Side-chain edits to a minibinder against a GAT domain-containing protein

The target is a GAT domain-containing protein from Nepenthes gracilis.

Target sequence: MQASVGMPINALRRLDETTASEVESSSIESMRNVMDLLANMLQAIDPKNHMAVKDKVIVDLIDRCRANQTKLMQMLTTTVDEGLLALGLELNDALQCALDKHDAIRFVLSVGHAWML

Starting binder sequence: MRKKRVKIVKEFLKAKRKVMDSVKSKEEKLEILREALEEVKKEDPKSPAAIMIIRLLKYMIRSLS

Backbone model:
Amino acid sequence: MQASVGMPINALRRLDETTASEVESSSIESMRNVMDLLANMLQAIDPKNHMAVKDKVIVDLIDRCRANQTKLMQMLTTTVDEGLLALGLELNDALQCALDKHDAIRFVLSVGHAWML
Amino acid sequence: MRKKRVKIVKEFLKAKRKVMDSVKSKEEKLEILREALEEVKKEDPKSPAAIMIIRLLKYMIRSLS
Repeated sequence: MQASVGMPINALRRLDETTASEVESSSIESMRNVMDLLANMLQAIDPKNHMAVKDKVIVDLIDRCRANQTKLMQMLTTTVDEGLLALGLELNDALQCALDKHDAIRFVLSVGHAWML
Repeated sequence: MRKKRVKIVKEFLKAKRKVMDSVKSKEEKLEILREALEEVKKEDPKSPAAIMIIRLLKYMIRSLS
């Protein structure tokens, strides 16, 4: 009888809370997958067709990557795990690079519209 | 290989945690972070570690504001 009540909801909640490092590493891998997809799509944009940057999928991936960068910054400011820092700093560099590429394409598009006026 | 940057950022975060744990007031925390930001900008704002530390400090100030 007593053994059956020895695993209360609080103990199950503690077991459900994986180590912060393992959860954060899994989140970083997921963020990298989204960023990699964005980077691949930006790389595939025809240099002569900057309007392709307005594609709904690209816009969605940009929004997700910006939100992910904010979450990544929160994770980086709260950890002292050297492994997580290494992965997170590398991901942040890659995220910034992909977002900068998108912004450069949008800038070229905006200059083209100004020319038409 | 960015291992130098990782170590420098790790030591910065450890020092920040120690100082922030010793101070309870949100306003005191903001003051310390703003002072740290200005100090890093004065010393060597162009190194890869300093650039990242400046970004982290700016994020922390926004988050607490």

All structures and binding outcomes here are computed predictions, not measurements.

Trial 1 changes Y to F at position 59, in helix 3 of a starting binder that the model cannot place reliably on the target. From what the model says, this likely enhances binding, and the variant becomes the parent, the design on which further edits are made. F59 packs against target T70, M73, Q74 and T77, a patch that may prefer a ring with no hydroxyl to bury.

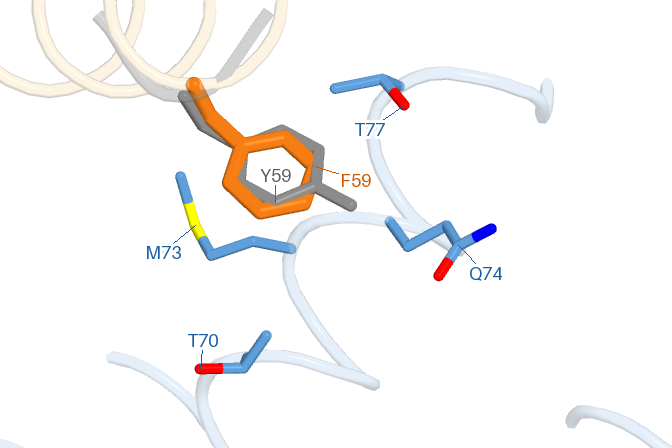
Y to F at position 59 beside target T70, M73, Q74 and T77, with the old side chain gray, the new orange and the target's residues blue. These views use one predicted model apiece and draw its polar contacts as dashes; only those that persist from model to model count as bonds in the text.

Trial 2 changes M to S at position 1, which has no stable target contact. Predicted binding moves neither up nor down, and the parent stays. The serine is equally uninvolved.

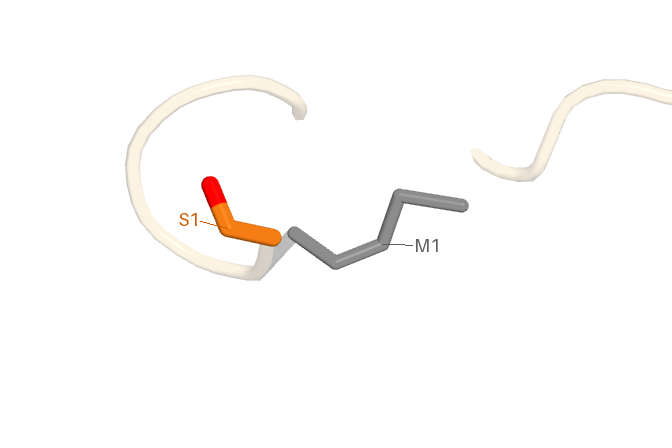
M to S at position 1.

Trial 3 changes R to Y at position 5, P to R at 48 and A to G at 50. Only R5 engages the target, through a salt bridge to its D93. The computed effect is about null, and nothing is kept. Y5 hydrogen-bonds to target D93 while R48 supplies a new salt bridge there, possibly compensating for the lost one.

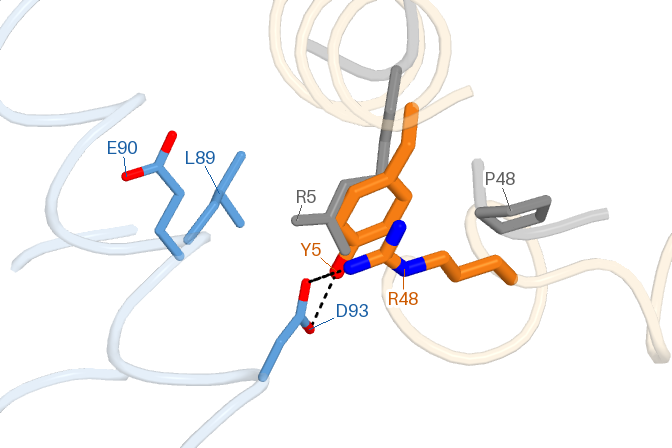
R to Y at position 5 and P to R at 48, near target L89, E90 and D93.

Trial 4 changes R to Y at position 2, V to Y at 9, K to Y at 10 and F to L at 59. R2 and K10 pair with target E90 and E82 respectively, V9 touches target L89, and F59 covers its patch. Predicted binding goes down sharply, so the parent stays. No reliable pose remains, perhaps through lost charge pairs and poorer packing.

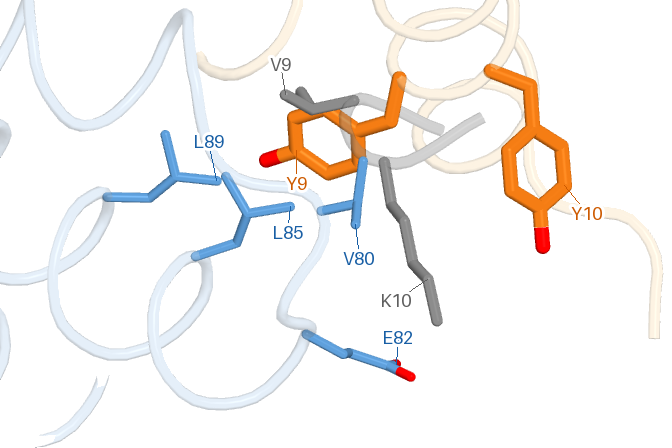
V to Y at position 9 and K to Y at 10, overlaid on the parent's pose near target E82, L85 and L89.

Trial 5 changes K to E at position 4 and S to Q at 63, neither in steady contact with the target. Modelled affinity climbs, and both edits are carried forward. The longer Q63 reaches target Q74 with a hydrogen bond, a plausible contribution, although the edits are not tested separately.

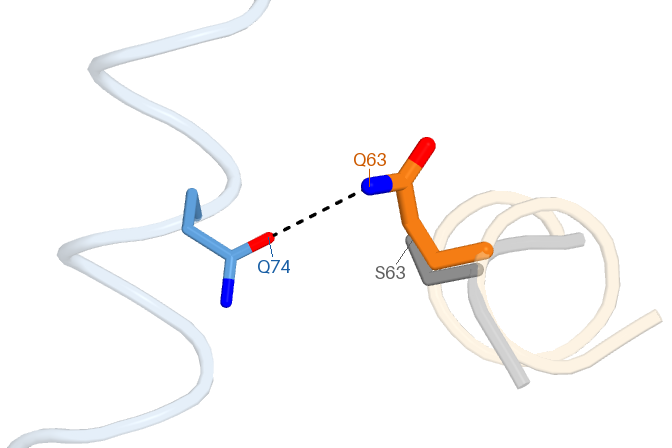
S to Q at position 63, beside target Q74.

Trial 6 changes K to E at position 7, L to S at 13, R to H at 55 and F to K at 59. K7 and R55 only graze the target, whereas L13 rests on its T77 and L85 and F59 on the patch around its M73. The model indicates greatly diminished binding, and the edits are dropped. The variant has no dependable pose, plausibly because two hydrophobic contact residues become polar.

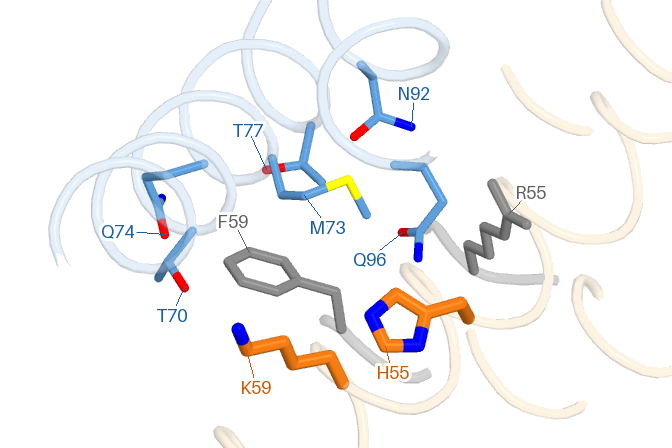
F to K at position 59 and R to H at 55, overlaid on the parent's pose near target M73, Q74, T77 and N92.

Trial 7 changes K to D at position 24, R to Q at 55 and S to Q at 65. Only R55 reaches the target, brushing its M73, N92 and Q96. Per the model, binding moves upward, giving a new parent. Q55 hydrogen-bonds to target N92, so a shorter, neutral amide may fit better here, though the two loop edits could also contribute.

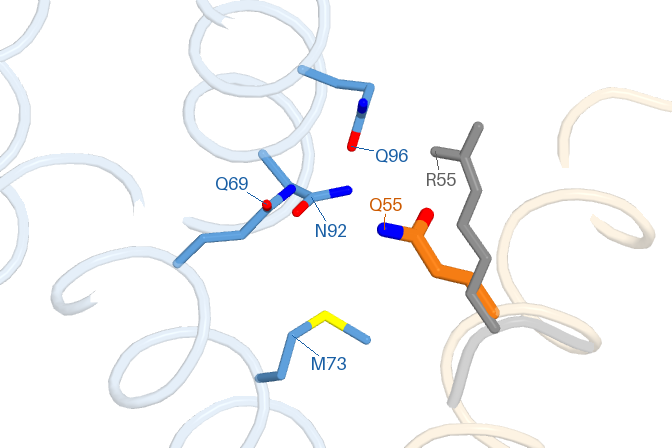
R to Q at position 55, near target M73, N92 and Q96.

Trial 8 changes R to W at position 5, V to G at 6 and F to M at 59. R5 contacts target L89 and D93, V6 target E82 and A86, and F59 target M73, Q74 and T77. The predicted effect is strongly unfavorable, and the parent stands. The model cannot settle on a pose. Losing a charge and a ring could each matter, as could glycine's tendency to loosen a helix.

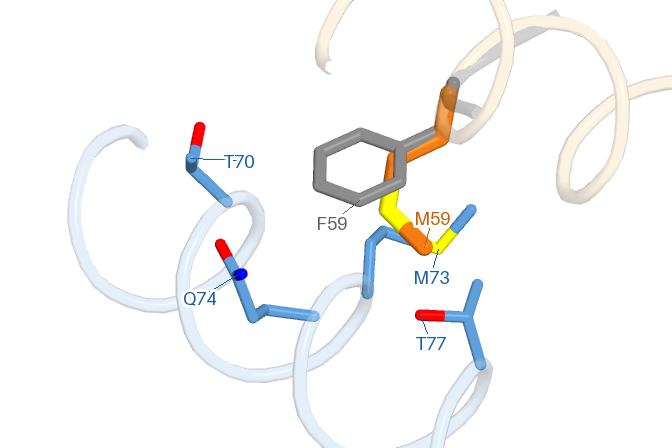
F to M at position 59, overlaid on the parent's pose near target M73, Q74 and T77.

Trial 9 changes V to A at position 6, L to I at 13 and Q to L at 63. V6 lies against target E82 and A86, L13 against target T77 and L85, and Q63 now only skims target Q74. Computed binding goes down, and the edits are discarded. A6 retains only target A86, while I13 adds target T78. The smaller alanine may cost more than the added packing returns.

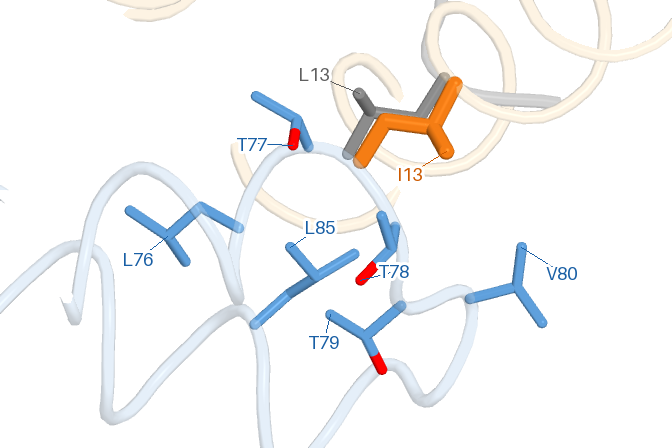
L to I at position 13, near target T77, T78 and L85.

Trial 10 changes R to Y at position 5 and E to K at 31. R5 forms its salt bridge with target D93, while E31 has no steady partner on the target. Predicted affinity slips, so the parent stays. The pose shifts, and Y5 offers target D93 a hydrogen bond, probably a poor substitute for a charge pair.

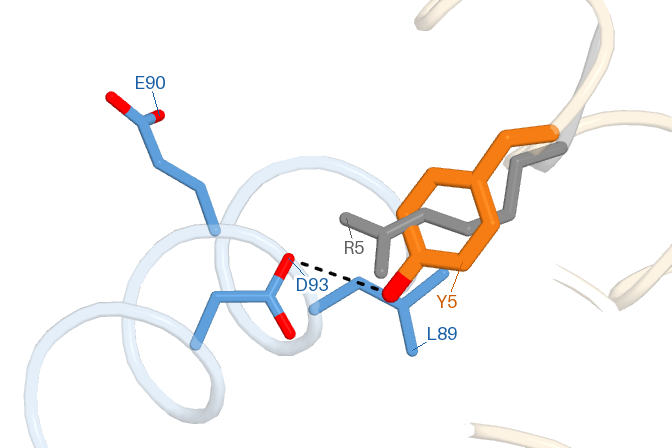
R to Y at position 5, near target L89, E90 and D93.

Trial 11 changes Q to L at position 55 and M to T at 60. Q55 hydrogen-bonds to target N92, and M60 leans on target T77. According to the model, binding likely diminishes, and neither edit is kept. Both replacements make only glancing contact, consistent with leucine lacking a polar group and threonine lacking reach.

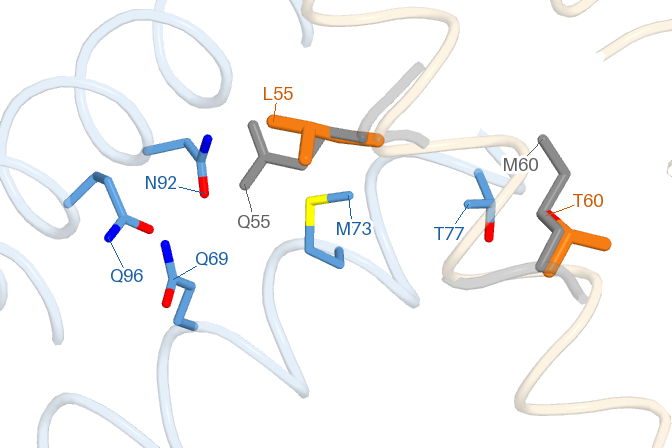
Q to L at position 55 and M to T at 60, near target M73, T77 and N92.

Trial 12 changes V to A at position 19, E to R at 31, K to R at 42 and L to Q at 56. Only L56 touches the target, at its M73. Modelled binding moves upward, and all four edits enter the parent. Q56 hydrogen-bonds to target T77 and the backbone of target M73, and packs against target L76. The pose also shifts, bringing binder R2 onto target D93 and A94. The new hydrogen bonds are a plausible cause, though not an isolated one.

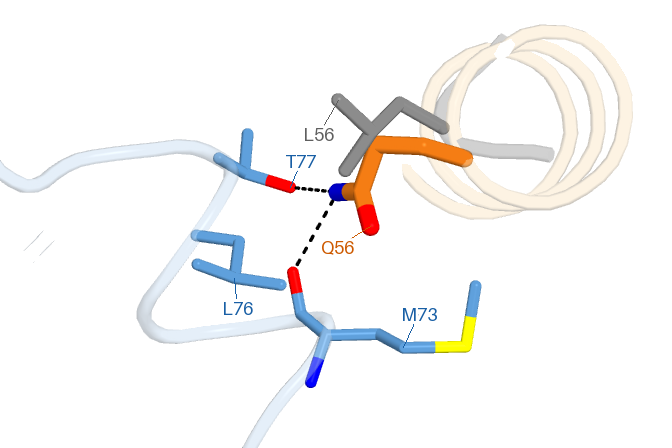
L to Q at position 56, beside target M73, L76 and T77.

Trial 13 changes only R to Y at position 5, a salt-bridge partner of target D93. The computed effect is strongly unfavorable, and R5 stays. No reliable pose survives. Positive charge here appears important, which supports the idea that binder R48 masks its loss in trial 3, although that parent differs.

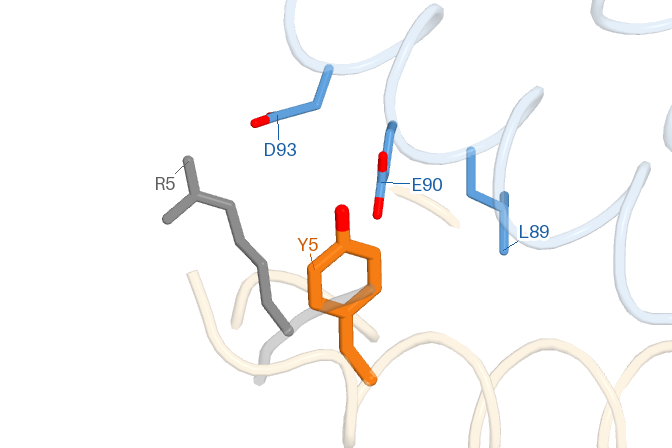
R to Y at position 5, near target L89, E90 and D93.

Trial 14 changes R to F at position 2, K to R at 7 and Q to L at 56. R2 pairs with target D93, Q56 bonds to target M73 and T77, and K7 has no stable contact. Predicted binding goes down steeply, leaving the parent in place. Neither F2 nor R7 engages the target, and L56 merely packs against its M73, so lost polar contacts are the likely cause.

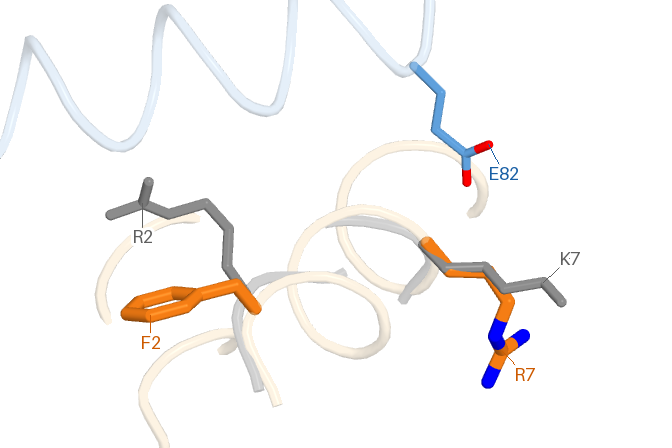
R to F at position 2 and K to R at 7, with target E82 drawn and the parent overlaid on the new pose.

Trial 15 changes P to R at position 48, which makes no steady target contact. Modelled affinity is roughly preserved, and the edit is not adopted. R48 forms a salt bridge and a backbone hydrogen bond with target D93, while binder R2 loses its packing there. With binder R2 and R5 already present, another arginine may be redundant.

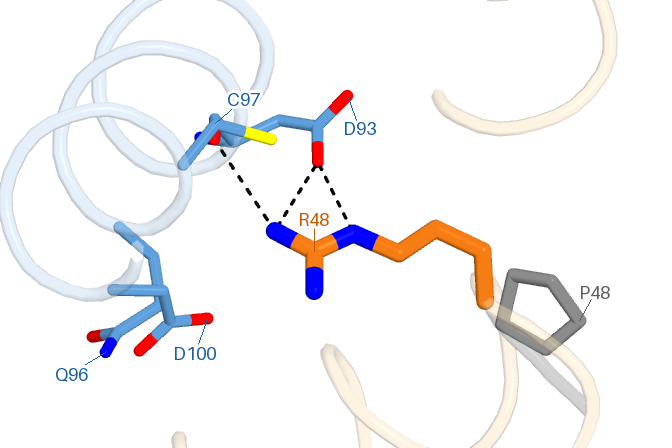
P to R at position 48, near target D93, Q96 and C97.

Trial 16 changes R to F at position 2 and I to V at 32. R2 contacts target D93 and A94, while I32 lies outside the interface. The model suggests much weaker binding, and the parent is retained. The pose becomes uncertain. As in trial 14, losing R2 is the likely problem, though the edit at 32 could disturb the binder's own packing.

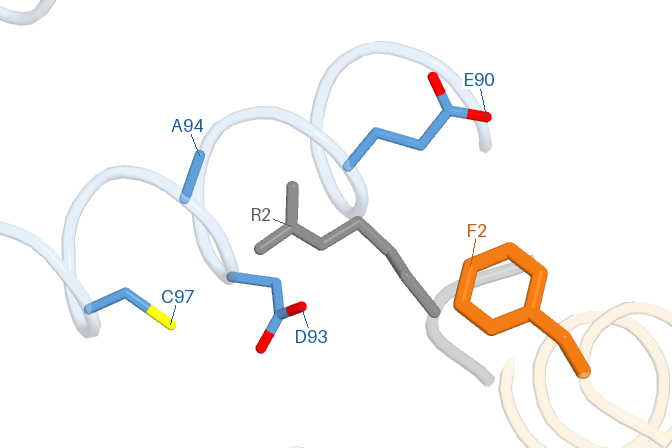
R to F at position 2, overlaid on the parent's pose near target E90, D93 and A94.

Trial 17 changes P to R at position 48, A to G at 50 and M to V at 52. Only M52 meets the target, across its L89 and D93. Per the model, binding moves far downward, and the edits are dropped. R48 again pairs with target D93, but V52 scarcely reaches target L89. Since R48 alone is neutral, suspicion falls on the short valine, the glycine or the combination.

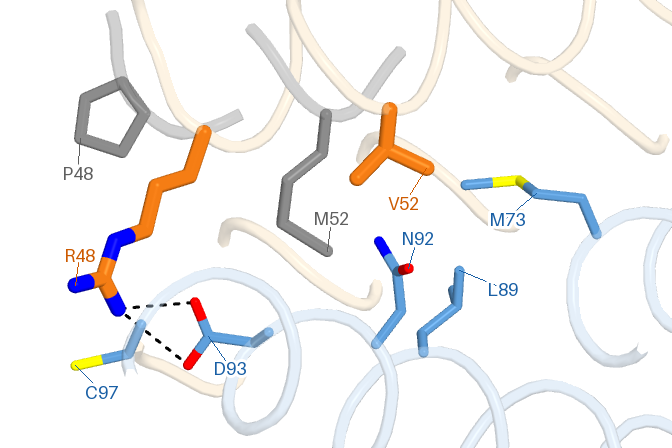
M to V at position 52 and P to R at 48, near target M73, L89 and D93.

Trial 18 changes only A to G at position 50, which has no stable target contact. The predicted effect is essentially null, and the parent stays. G50 likewise stays clear of the target, which points to the valine at 52 as the main liability in trial 17.

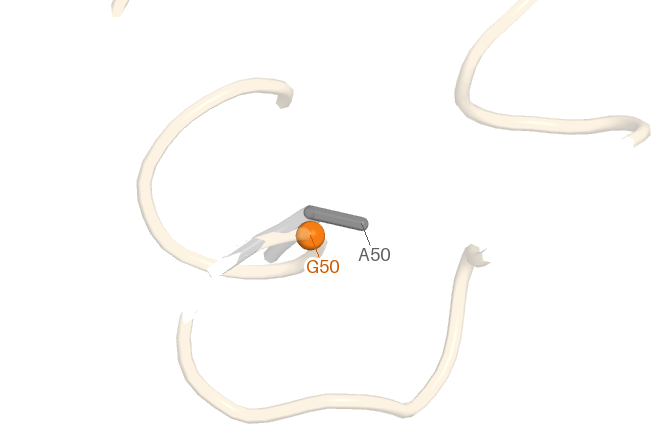
A to G at position 50.

Trial 19 changes V to M at position 6, V to A at 9, K to H at 14 and R to I at 17. Both valines touch target L89, K14 pairs with target E82, and R17 hydrogen-bonds to the backbone of target T77 and T78. Expected affinity falls sharply, and nothing is kept. The model finds no dependable pose, perhaps because packing and polar contacts along helix 1 are disturbed together.

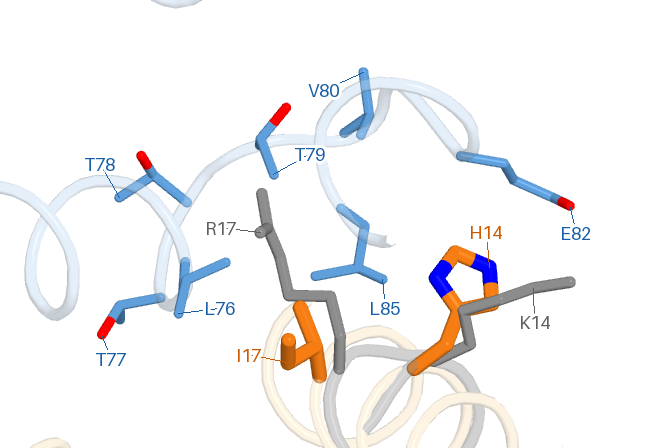
R to I at position 17 and K to H at 14, overlaid on the parent's pose near target T77, T78 and E82.

The best design overall comes from trial 12 and carries the edits of trials 1, 5, 7 and 12. It has a confidently modelled interface and is predicted to bind far better than the start.

Final binder sequence: MRKERVKIVKEFLKAKRKAMDSVDSKEEKLRILREALEEVKREDPKSPAAIMIIQQLKFMIRQLQ

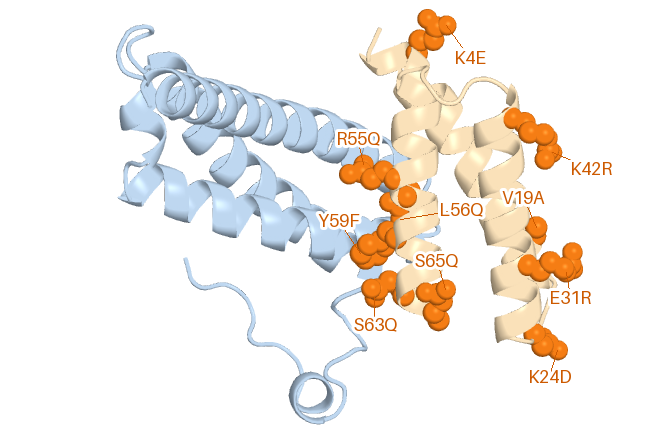
The final complex, with the target pale blue, the binder pale orange and side chains that differ from the start as orange spheres.

The predictions favor an interface carried by binder helices 1 and 3. On helix 1, positive side chains meet the target's acids: R2 and R5 pair with target D93, and K10 and K14 with target E82. The compact V6 and V9 cover target L89, and R17 bonds to the backbone of target T77 and T78. On helix 3, the model prefers long hydrophobic side chains at 52 and 60, against target L89 and T77 respectively, and phenylalanine at 59 over target M73 and Q74. It also favors hydrogen-bonding glutamines, at 55 for target N92 and Q96 and at 56 for target M73 and T77.

Many of these preferences rest on combined edits, with the most direct evidence at positions 5 and 59. Within that limit, the predictions argue against trading binder R2 or R5 for aromatic residues, replacing Q55 or Q56 with leucine, giving up F59, or shortening the side chains at 6, 52 and 60.